Changing a nanobody against a DUF7344 domain-containing protein

The target is a DUF7344 domain-containing protein from unclassified Halobacteriales.

Target sequence: MSSSGESADHSTVPEEVVADLLDSRRRCHLLAQLAASDGEALVEDLVAAVGAAEQNCGPSELDESTLGEVREEVFERHVPKLTATGVVEYDSMLDRLQLETPEVASRAAEELTDSGGNEVSQKQ

Starting nanobody, numbered sequentially along the chain: QVQLQESGGGLVQPGGSLRLSCAASGSISGAAMMGWYRQPPGKQREWVATIFRSGRTSYADSVKGRFAISRDNAKNTVYLQMNDLKPEDTAVYYCNALYGFRISWGQGTQVTVSS

Predicted structure:
Amino acid sequence: MSSSGESADHSTVPEEVVADLLDSRRRCHLLAQLAASDGEALVEDLVAAVGAAEQNCGPSELDESTLGEVREEVFERHVPKLTATGVVEYDSMLDRLQLETPEVASRAAEELTDSGGNEVSQKQ
Amino acid sequence: QVQLQESGGGLVQPGGSLRLSCAASGSISGAAMMGWYRQPPGKQREWVATIFRSGRTSYADSVKGRFAISRDNAKNTVYLQMNDLKPEDTAVYYCNALYGFRISWGQGTQVTVSS
């Protein structure tokens, strides 16, 4: 496997890091939904969209315990990991995420559709 | 599946300009993102620019201020205007498009910047 993705230290995320980021289906959903939302979105909107995608329903059909669980995991595990790797930026004043590496989100979307056995219900 | 075809590549002197086109076989209005990537000789493909459905754009640091991505939904085409070209911009340029969770890639067009 190639490890040469990090030779430029600005816009390139190393392949090992990308592979680790894509090991979580929820993180892949988060990235894909962020891409579908023009590369930036309020965290609460993303949480609803991710939950809806995982449950095969509309965001308004999610109960509050499901939203709370998704929100907690997103803030405690996924946002820190995505910001530490430079894949997203978090703006605490606006409570907004912004996608900094669109190519990683493309990989995440492919992961959700290419898994086959882990069929994922995406937005229409 | 939508097919993508790049055109507009060629040989250009340093400091020159080129405009690449990426024609889609179907509507691009439904694509969440469309982008340009390039593969320099002997190196990995690297991201260049992305345009989102709304028209918002994002660029790699190495091309900011020199390249501009745009889309024309009526013509189902995405463009990459490349100005102030440098030898390090020499690469095969590919476009892609993300529809839902499916990504389509073009075949590539060669850009060579050489005196």
């Amino acid at each position: 496997m190639s490890s040469s993705g990090e030779s430029a230290d600005h816009s390139t995320v190393p392949e090992e890091v990308v592979a680790d980021l894509l090991d979580s289906r929820r993180r892949c959903h988060l990235l894909a939904q962020l891409a579908a939302s023009d590369g930036e979105a309020l965290v609460e909107d993303l949480v609803a969209a991710v939950g809806a995608a995982e449950q095969n329903c509309g965001p308004s059909e999610l109960d509050e315990s499901t939203l709370g669980e998704v929100r907690e995991e997103v803030f405690e595990r996924h946002v820190p990991k995505l910001t530490a790797t430079g894949v997203v930026e978090y703006d605490s004043m606006l409570d907004r995420l912004q996608l900094e590496t669109p190519e990683v989100a493309s990989r995440a979307a492919e992961e959700l559709t290419d898994s086959g056995g882990n069929e994922v219900s995406q937005k229409q | 599946q939508v097919q993508l075809q790049e055109s507009g590549g060629g040989l250009v002197q340093p400091g020159g300009s080129l405009r690449l086109s990426c024609a889609a076989s179907g509507s691009i209005s439904g694509a969440a993102m469309m982008g340009w990537y390039r593969q320099p000789p002997g190196k990995q493909r690297e991201w260049v620019a992305t345009i989102f459905r709304s028209g918002r754009t994002s660029y790699a640091d190495s091309v900011k201020g020199r390249f501009a991505i745009s889309r024309d939904n009526a013509k189902n085409t995405v463009y990459l205007q490349m100005n102030d070209l440098k030898p390090e911009d020499t690469a095969v340029y590919y476009c892609n498009a993300l529809y839902g969770f499916r990504i389509s890639w073009g075949q590539g067009t060669q850009v060579t910047v050489s005196s």

All structures, and every rise or fall in binding, come from computation and have not been checked by experiment.

Q: The starting nanobody has no reliably modelled position on the target, so its CDR2 residue Thr50 has no known partner. What does T50Y do?

A: It gives a predicted loss. The placement stays uncertain with the larger, aromatic tyrosine, so there are no contacts to explain the result. The starting sequence remains the working design.

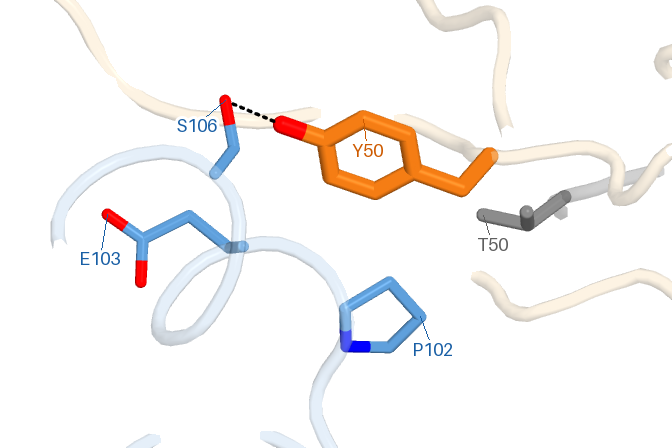
T50Y near target Pro102, Glu103 and Ser106, with the old side chain in gray, the new one in orange and target residues in blue. Dashes in these pictures mark polar contacts in a single prediction; the text counts only contacts that most of the models share.

Q: Binder Arg53 in CDR2 and Ile103 in CDR3 likewise have no assignable contacts. How does a candidate with R53H and I103F fare?

A: Predicted affinity is lower, and both changes are dropped. The complex is still too uncertain to interpret, and the loss could come from either change or both.

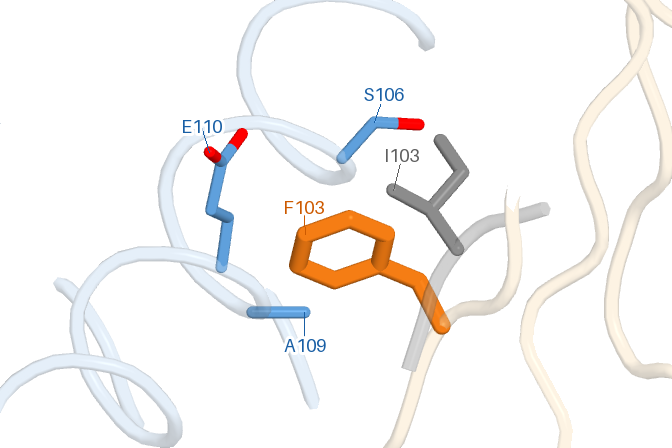
I103F beside target Ser106, Ala109 and Glu110.

Q: F101T and I103V make two CDR3 side chains smaller, neither with established partners. What follows?

A: The pair brings a predicted gain and enters the working design. The nanobody now has a defined placement, with Thr101 grazing target Ala32, Gln33 and Ala109, and Val103 resting against target Glu110. Compact side chains may let the loop settle against these helices, though the separate effects of the changes are unknown.

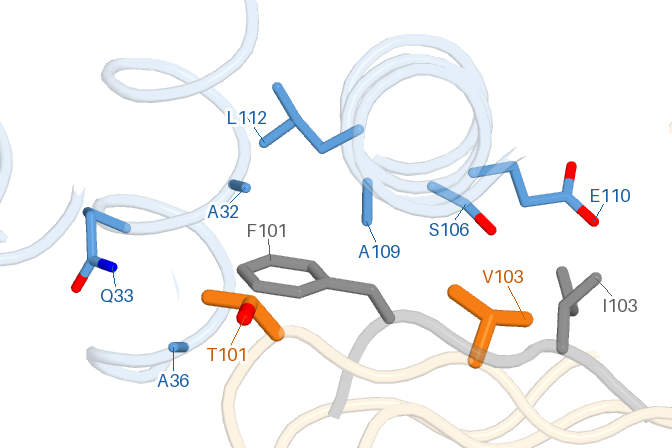
F101T and I103V with target Ala32, Gln33, Ala109 and Glu110.

Q: Binder Thr101 makes only light contact with target Ala32, Gln33 and Ala109. What happens when T101K puts a long, positively charged side chain there?

A: The result is a large predicted loss, and threonine stays. The model can no longer place the nanobody reliably. Lysine may be too long for this spot, and these uncharged neighbors offer it no salt bridge.

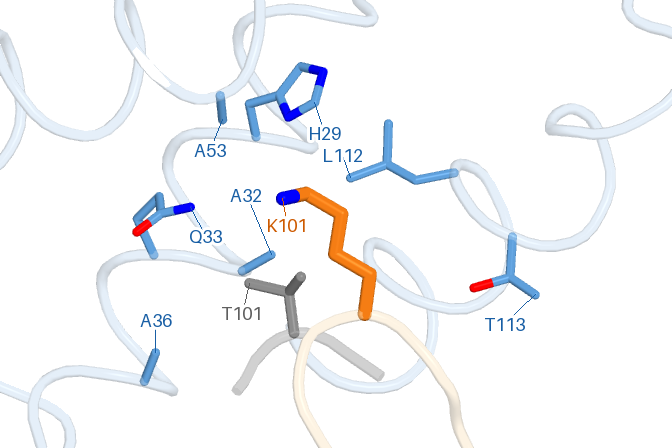
T101K near target Ala32, Gln33 and Ala36.

Q: In CDR1, the binder's own Ala32 sits against target Ala36. In CDR2, Phe52 lies against target Asp38, Gly39, Leu99 and Pro102. What comes of A32K with F52S?

A: Together they are predicted to be very harmful, and neither is kept. The placement becomes uncertain. Lysine could crowd a close alanine contact, and serine gives up the ring's broad surface, but this candidate cannot separate those explanations.

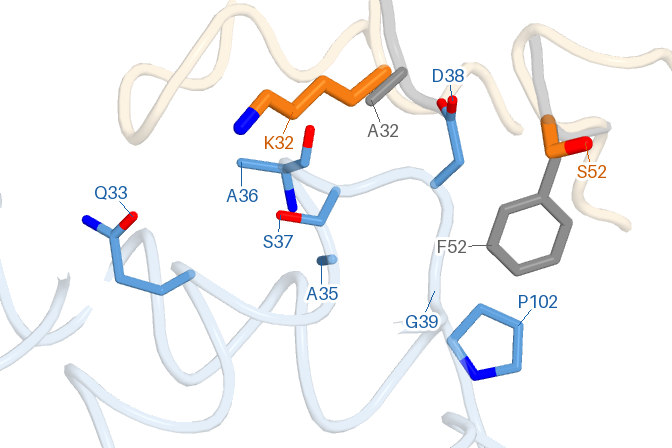
F52S and A32K, overlaid on the earlier design's pose, with target Ala36, Asp38, Gly39 and Pro102.

Q: Gly100 in the binder's CDR3 just brushes target Ala36. What is the effect of adding a hydrophobic side chain with G100I?

A: Predicted affinity is much lower, with no dependable pose left, so glycine stays. Glycine takes little room and permits backbone angles that isoleucine strongly disfavors. The loop may need either property here.

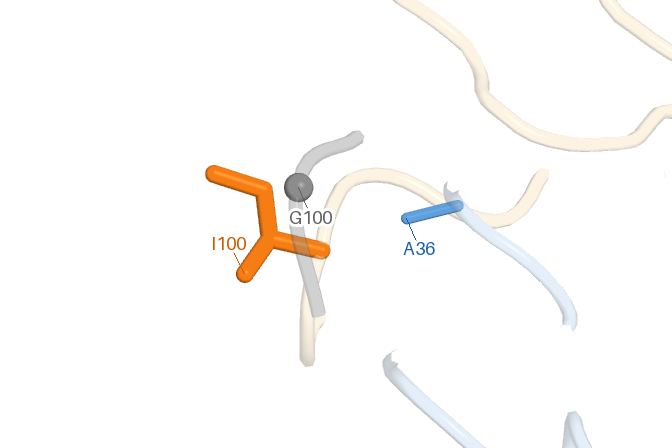
G100I next to target Ala36.

Q: Ser54 in CDR2 has no consistent contact with the target, while binder Thr101 grazes target Ala32, Gln33 and Ala109. How does S54N combined with T101F turn out?

A: This candidate shows a predicted loss and is set aside. Asn54 lightly touches target Asp38 and Glu40, and Phe101 presses against target Ala32, Gln33 and Leu112. Elsewhere, binder Arg56 gains a hydrogen bond to the backbone of target Leu99, and binder Ser58 and Asp61 meet target Pro102 and Ser11, respectively. The added contacts do not explain the loss, a reminder that touching more of the target need not improve a design.

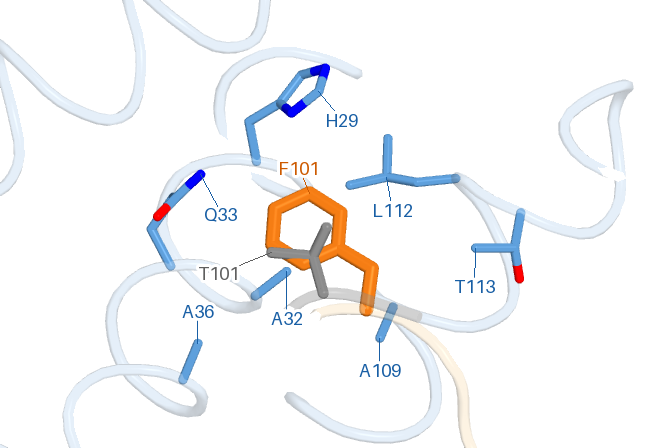
T101F with target Ala32, Gln33 and Leu112.

Q: Binder Phe52 covers target Asp38, Gly39, Leu99 and Pro102. What does F52I, which keeps the position hydrophobic, do?

A: It causes a large predicted loss and leaves the pose unresolved, so phenylalanine is retained. Hydrophobicity alone appears insufficient. A flat ring can lie against glycine backbone and a proline ring in a way that branched isoleucine probably cannot.

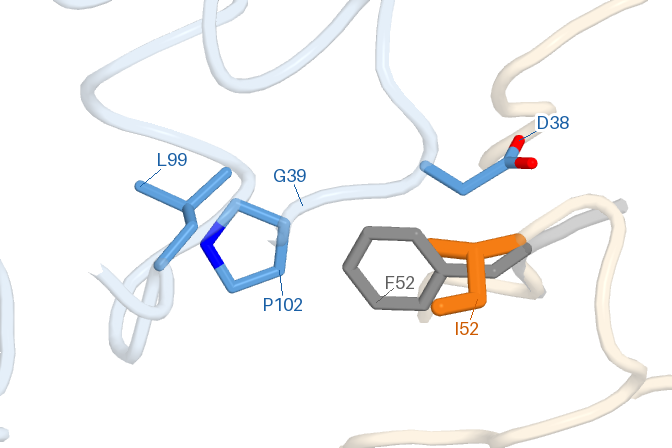
F52I, overlaid on the earlier design's pose, with target Asp38, Gly39, Leu99 and Pro102.

Q: F52L offers that same target patch a leucine, while T101P replaces the binder threonine that skims target Ala32, Gln33 and Ala109. How does the pair perform?

A: Predicted affinity is far lower, and the working design is unchanged. Again no placement can be trusted. Losing the ring is a plausible cause, given F52I, but proline also restricts the CDR3 backbone and removes its own amide hydrogen, so either change could be responsible.

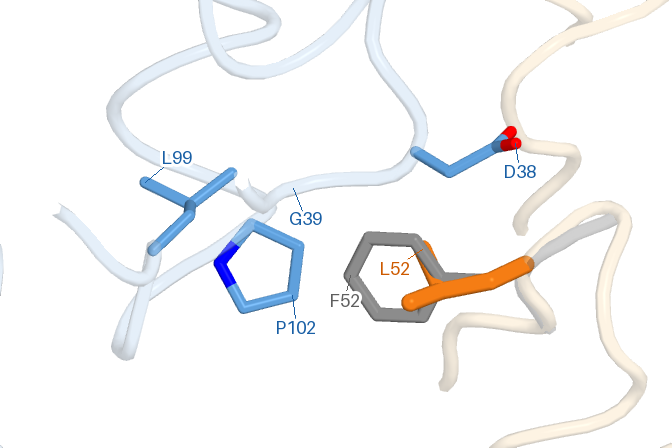
F52L, overlaid on the earlier design's pose, with target Asp38, Gly39, Leu99 and Pro102.

Q: Leu98 in the binder's CDR3 rests on target Ala35. What happens with the shorter, more polar side chain of L98T?

A: The change is predicted to be strongly harmful and is discarded. The modelled complex loses its definition. Threonine probably cannot reproduce the nonpolar fit that leucine makes against this helix.

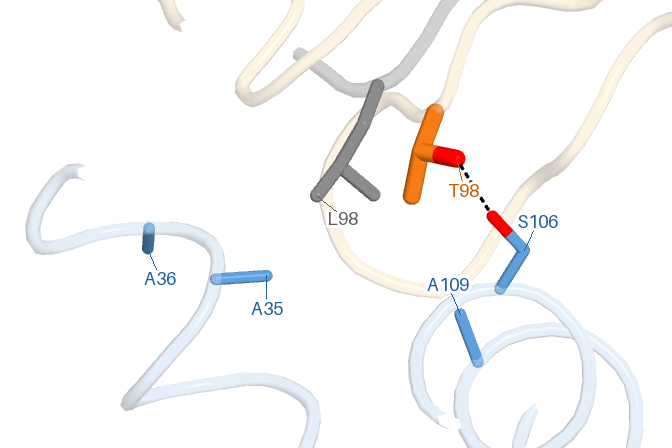
L98T near target Ala35, Ala36, Ser106 and Ala109.

Q: Binder Ser54 still has no regular partner on the target. What does S54N do alone?

A: It yields a predicted gain and joins the working design. Asn54 makes no lasting contact itself, but binder Arg56 gains the hydrogen bond to the target Leu99 backbone, and binder Ser58 meets target Pro102. Asparagine often suits turns, so it may shape CDR2 in a way that positions its neighbors. This result also points to T101F as the liability in the earlier pair.

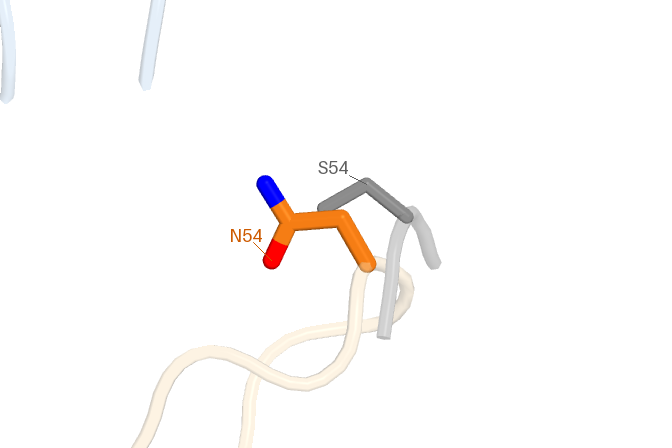
S54N, with no target residue close enough to be drawn.

Q: Binder Ser58 now touches target Pro102, and binder Leu98 rests on target Ala35. What is the outcome of S58D with L98F?

A: A large predicted loss rules out the pair, and the nanobody's position becomes doubtful. Aspartate brings negative charge toward an acidic stretch of the target, while phenylalanine may fit poorly in leucine's place. Neither change is tested alone.

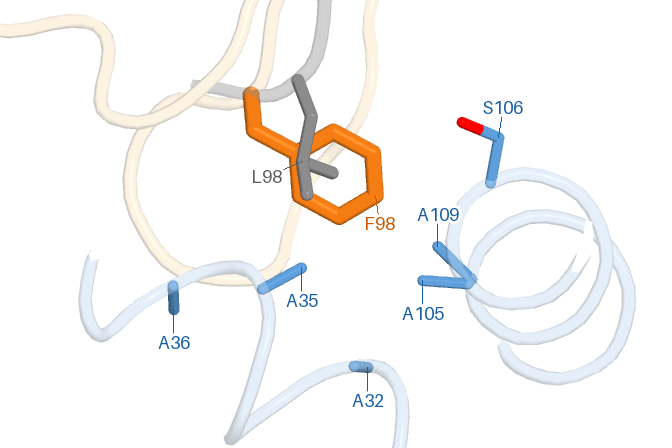
L98F near target Ala32, Ala35, Ala36 and Ala109.

Q: Methionine is nonpolar and close to leucine in size. How does L98M affect the binder, given Leu98's contact with target Ala35?

A: Predicted affinity is much lower here too, without a credible pose, so Leu98 stays. Methionine is unbranched and more flexible. Taken with the threonine and phenylalanine candidates, this suggests that the site depends on leucine's particular shape.

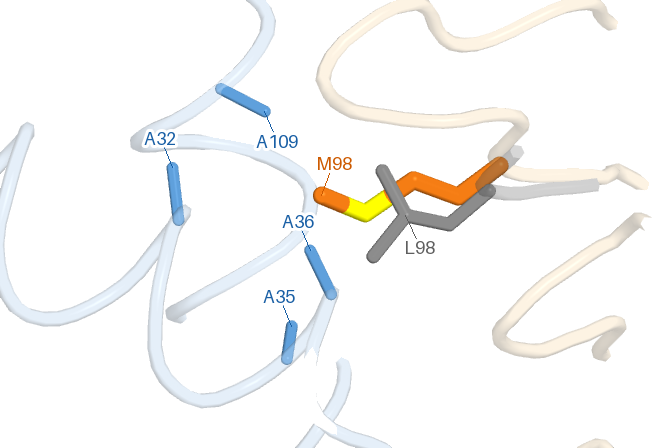
L98M near target Ala32, Ala35, Ala36 and Ala109.

Q: Thr57 in the binder's CDR2 has no persistent target contact. What does T57I do?

A: The change is predicted to be helpful and is carried forward. Ile57 also stays clear of steady contact, so the interface gives no direct explanation. Isoleucine keeps threonine's branching near the backbone and may support the segment holding binder Arg56 and Ser58.

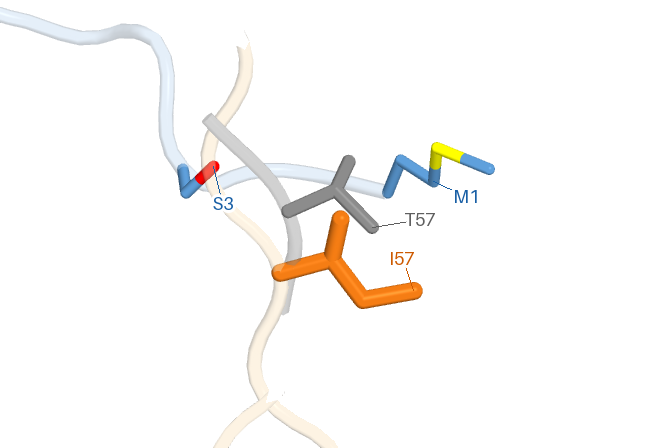
T57I with target Met1 and Ser3.

Q: Met34 in the binder's CDR1 has no consistent target partner either. How does M34V fare?

A: Predicted affinity is higher, and valine enters the working design. Val34 forms no regular target contact, but the nanobody shifts on the target. This position usually faces the nanobody core, so a smaller side chain might adjust how the loops are presented.

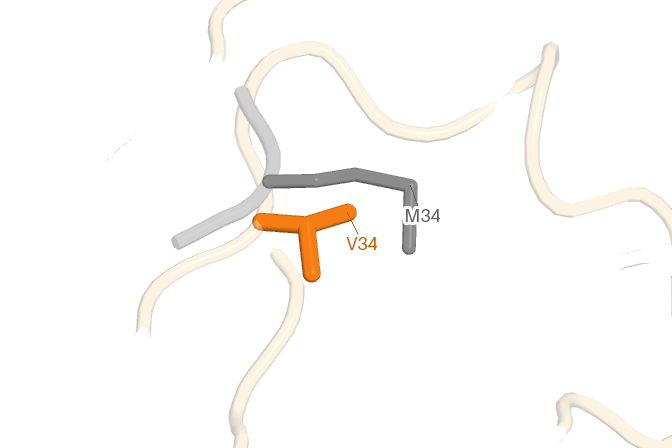
M34V, with no target residue near enough to be shown.

Q: In the working design, binder Thr101 now sits against target Ala32. What results from T101S, which removes just a methyl group?

A: The predicted loss is large, so Thr101 is kept. Ser101 only brushes target Ala109 and Thr113, and binder Arg53 loses its packing against target Asp38. With lysine and phenylalanine also disfavored, threonine's compact, branched shape seems to matter, perhaps by steadying the whole pose.

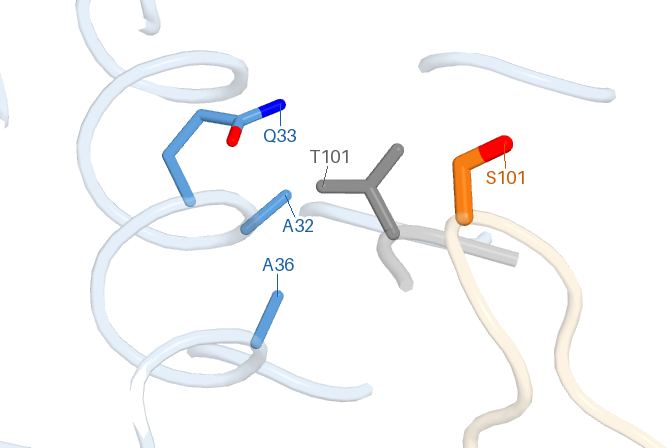
T101S near target Ala32, Gln33 and Ala36.

The best design carries M34V, S54N, T57I, F101T and I103V. Its predicted affinity is far higher than the starting nanobody's, and its interface is modelled with confidence.

Final sequence: QVQLQESGGGLVQPGGSLRLSCAASGSISGAAMVGWYRQPPGKQREWVATIFRNGRISYADSVKGRFAISRDNAKNTVYLQMNDLKPEDTAVYYCNALYGTRVSWGQGTQVTVSS

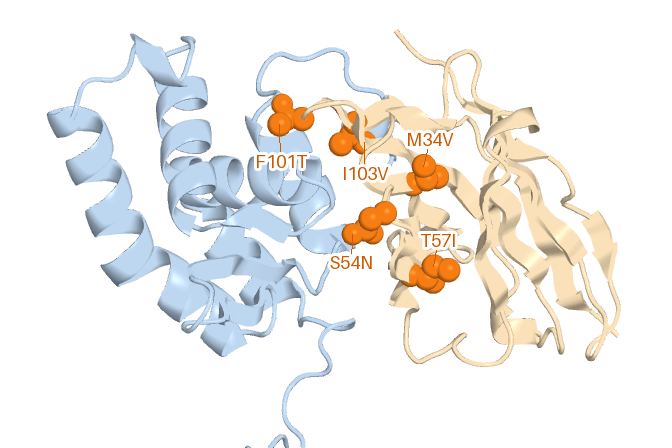
The final complex, with the target in pale blue, the binder in pale orange and side chains that differ from the start as orange spheres.

The predictions favor a close fit to the target's alanine-rich helix, which carries Ala32, Ala35 and Ala36. On the binder, that means leucine at 98, glycine at 100 and threonine at 101. Binder Ala32 and Met33 also meet this helix. On a second target helix, Ser106 hydrogen-bonds with binder Asn96, and Glu110 contacts binder Val103 and hydrogen-bonds with binder Trp105.

Around target Gly39, Leu99 and Pro102, the predictions favor the flat ring of binder Phe52. Binder Met33, Trp47, Thr50 and Ser58 also surround Pro102, while the framework's Tyr37 and Trp47 meet target Glu103. CDR2 supplies polar partners nearby. Arg53 forms a salt bridge with target Asp38 and a hydrogen bond to the target Ala36 backbone, Asn54 now hydrogen-bonds with target Glu40, and Arg56 bonds to the target Leu99 backbone. Many of these residues are never varied alone, so their importance is inferred from the model.

Away from direct contact, the predictions favor valine at binder position 34 and isoleucine at 57. They argue against losing the ring at 52, adding bulk at 100, or replacing Leu98 or Thr101, even with close chemical relatives.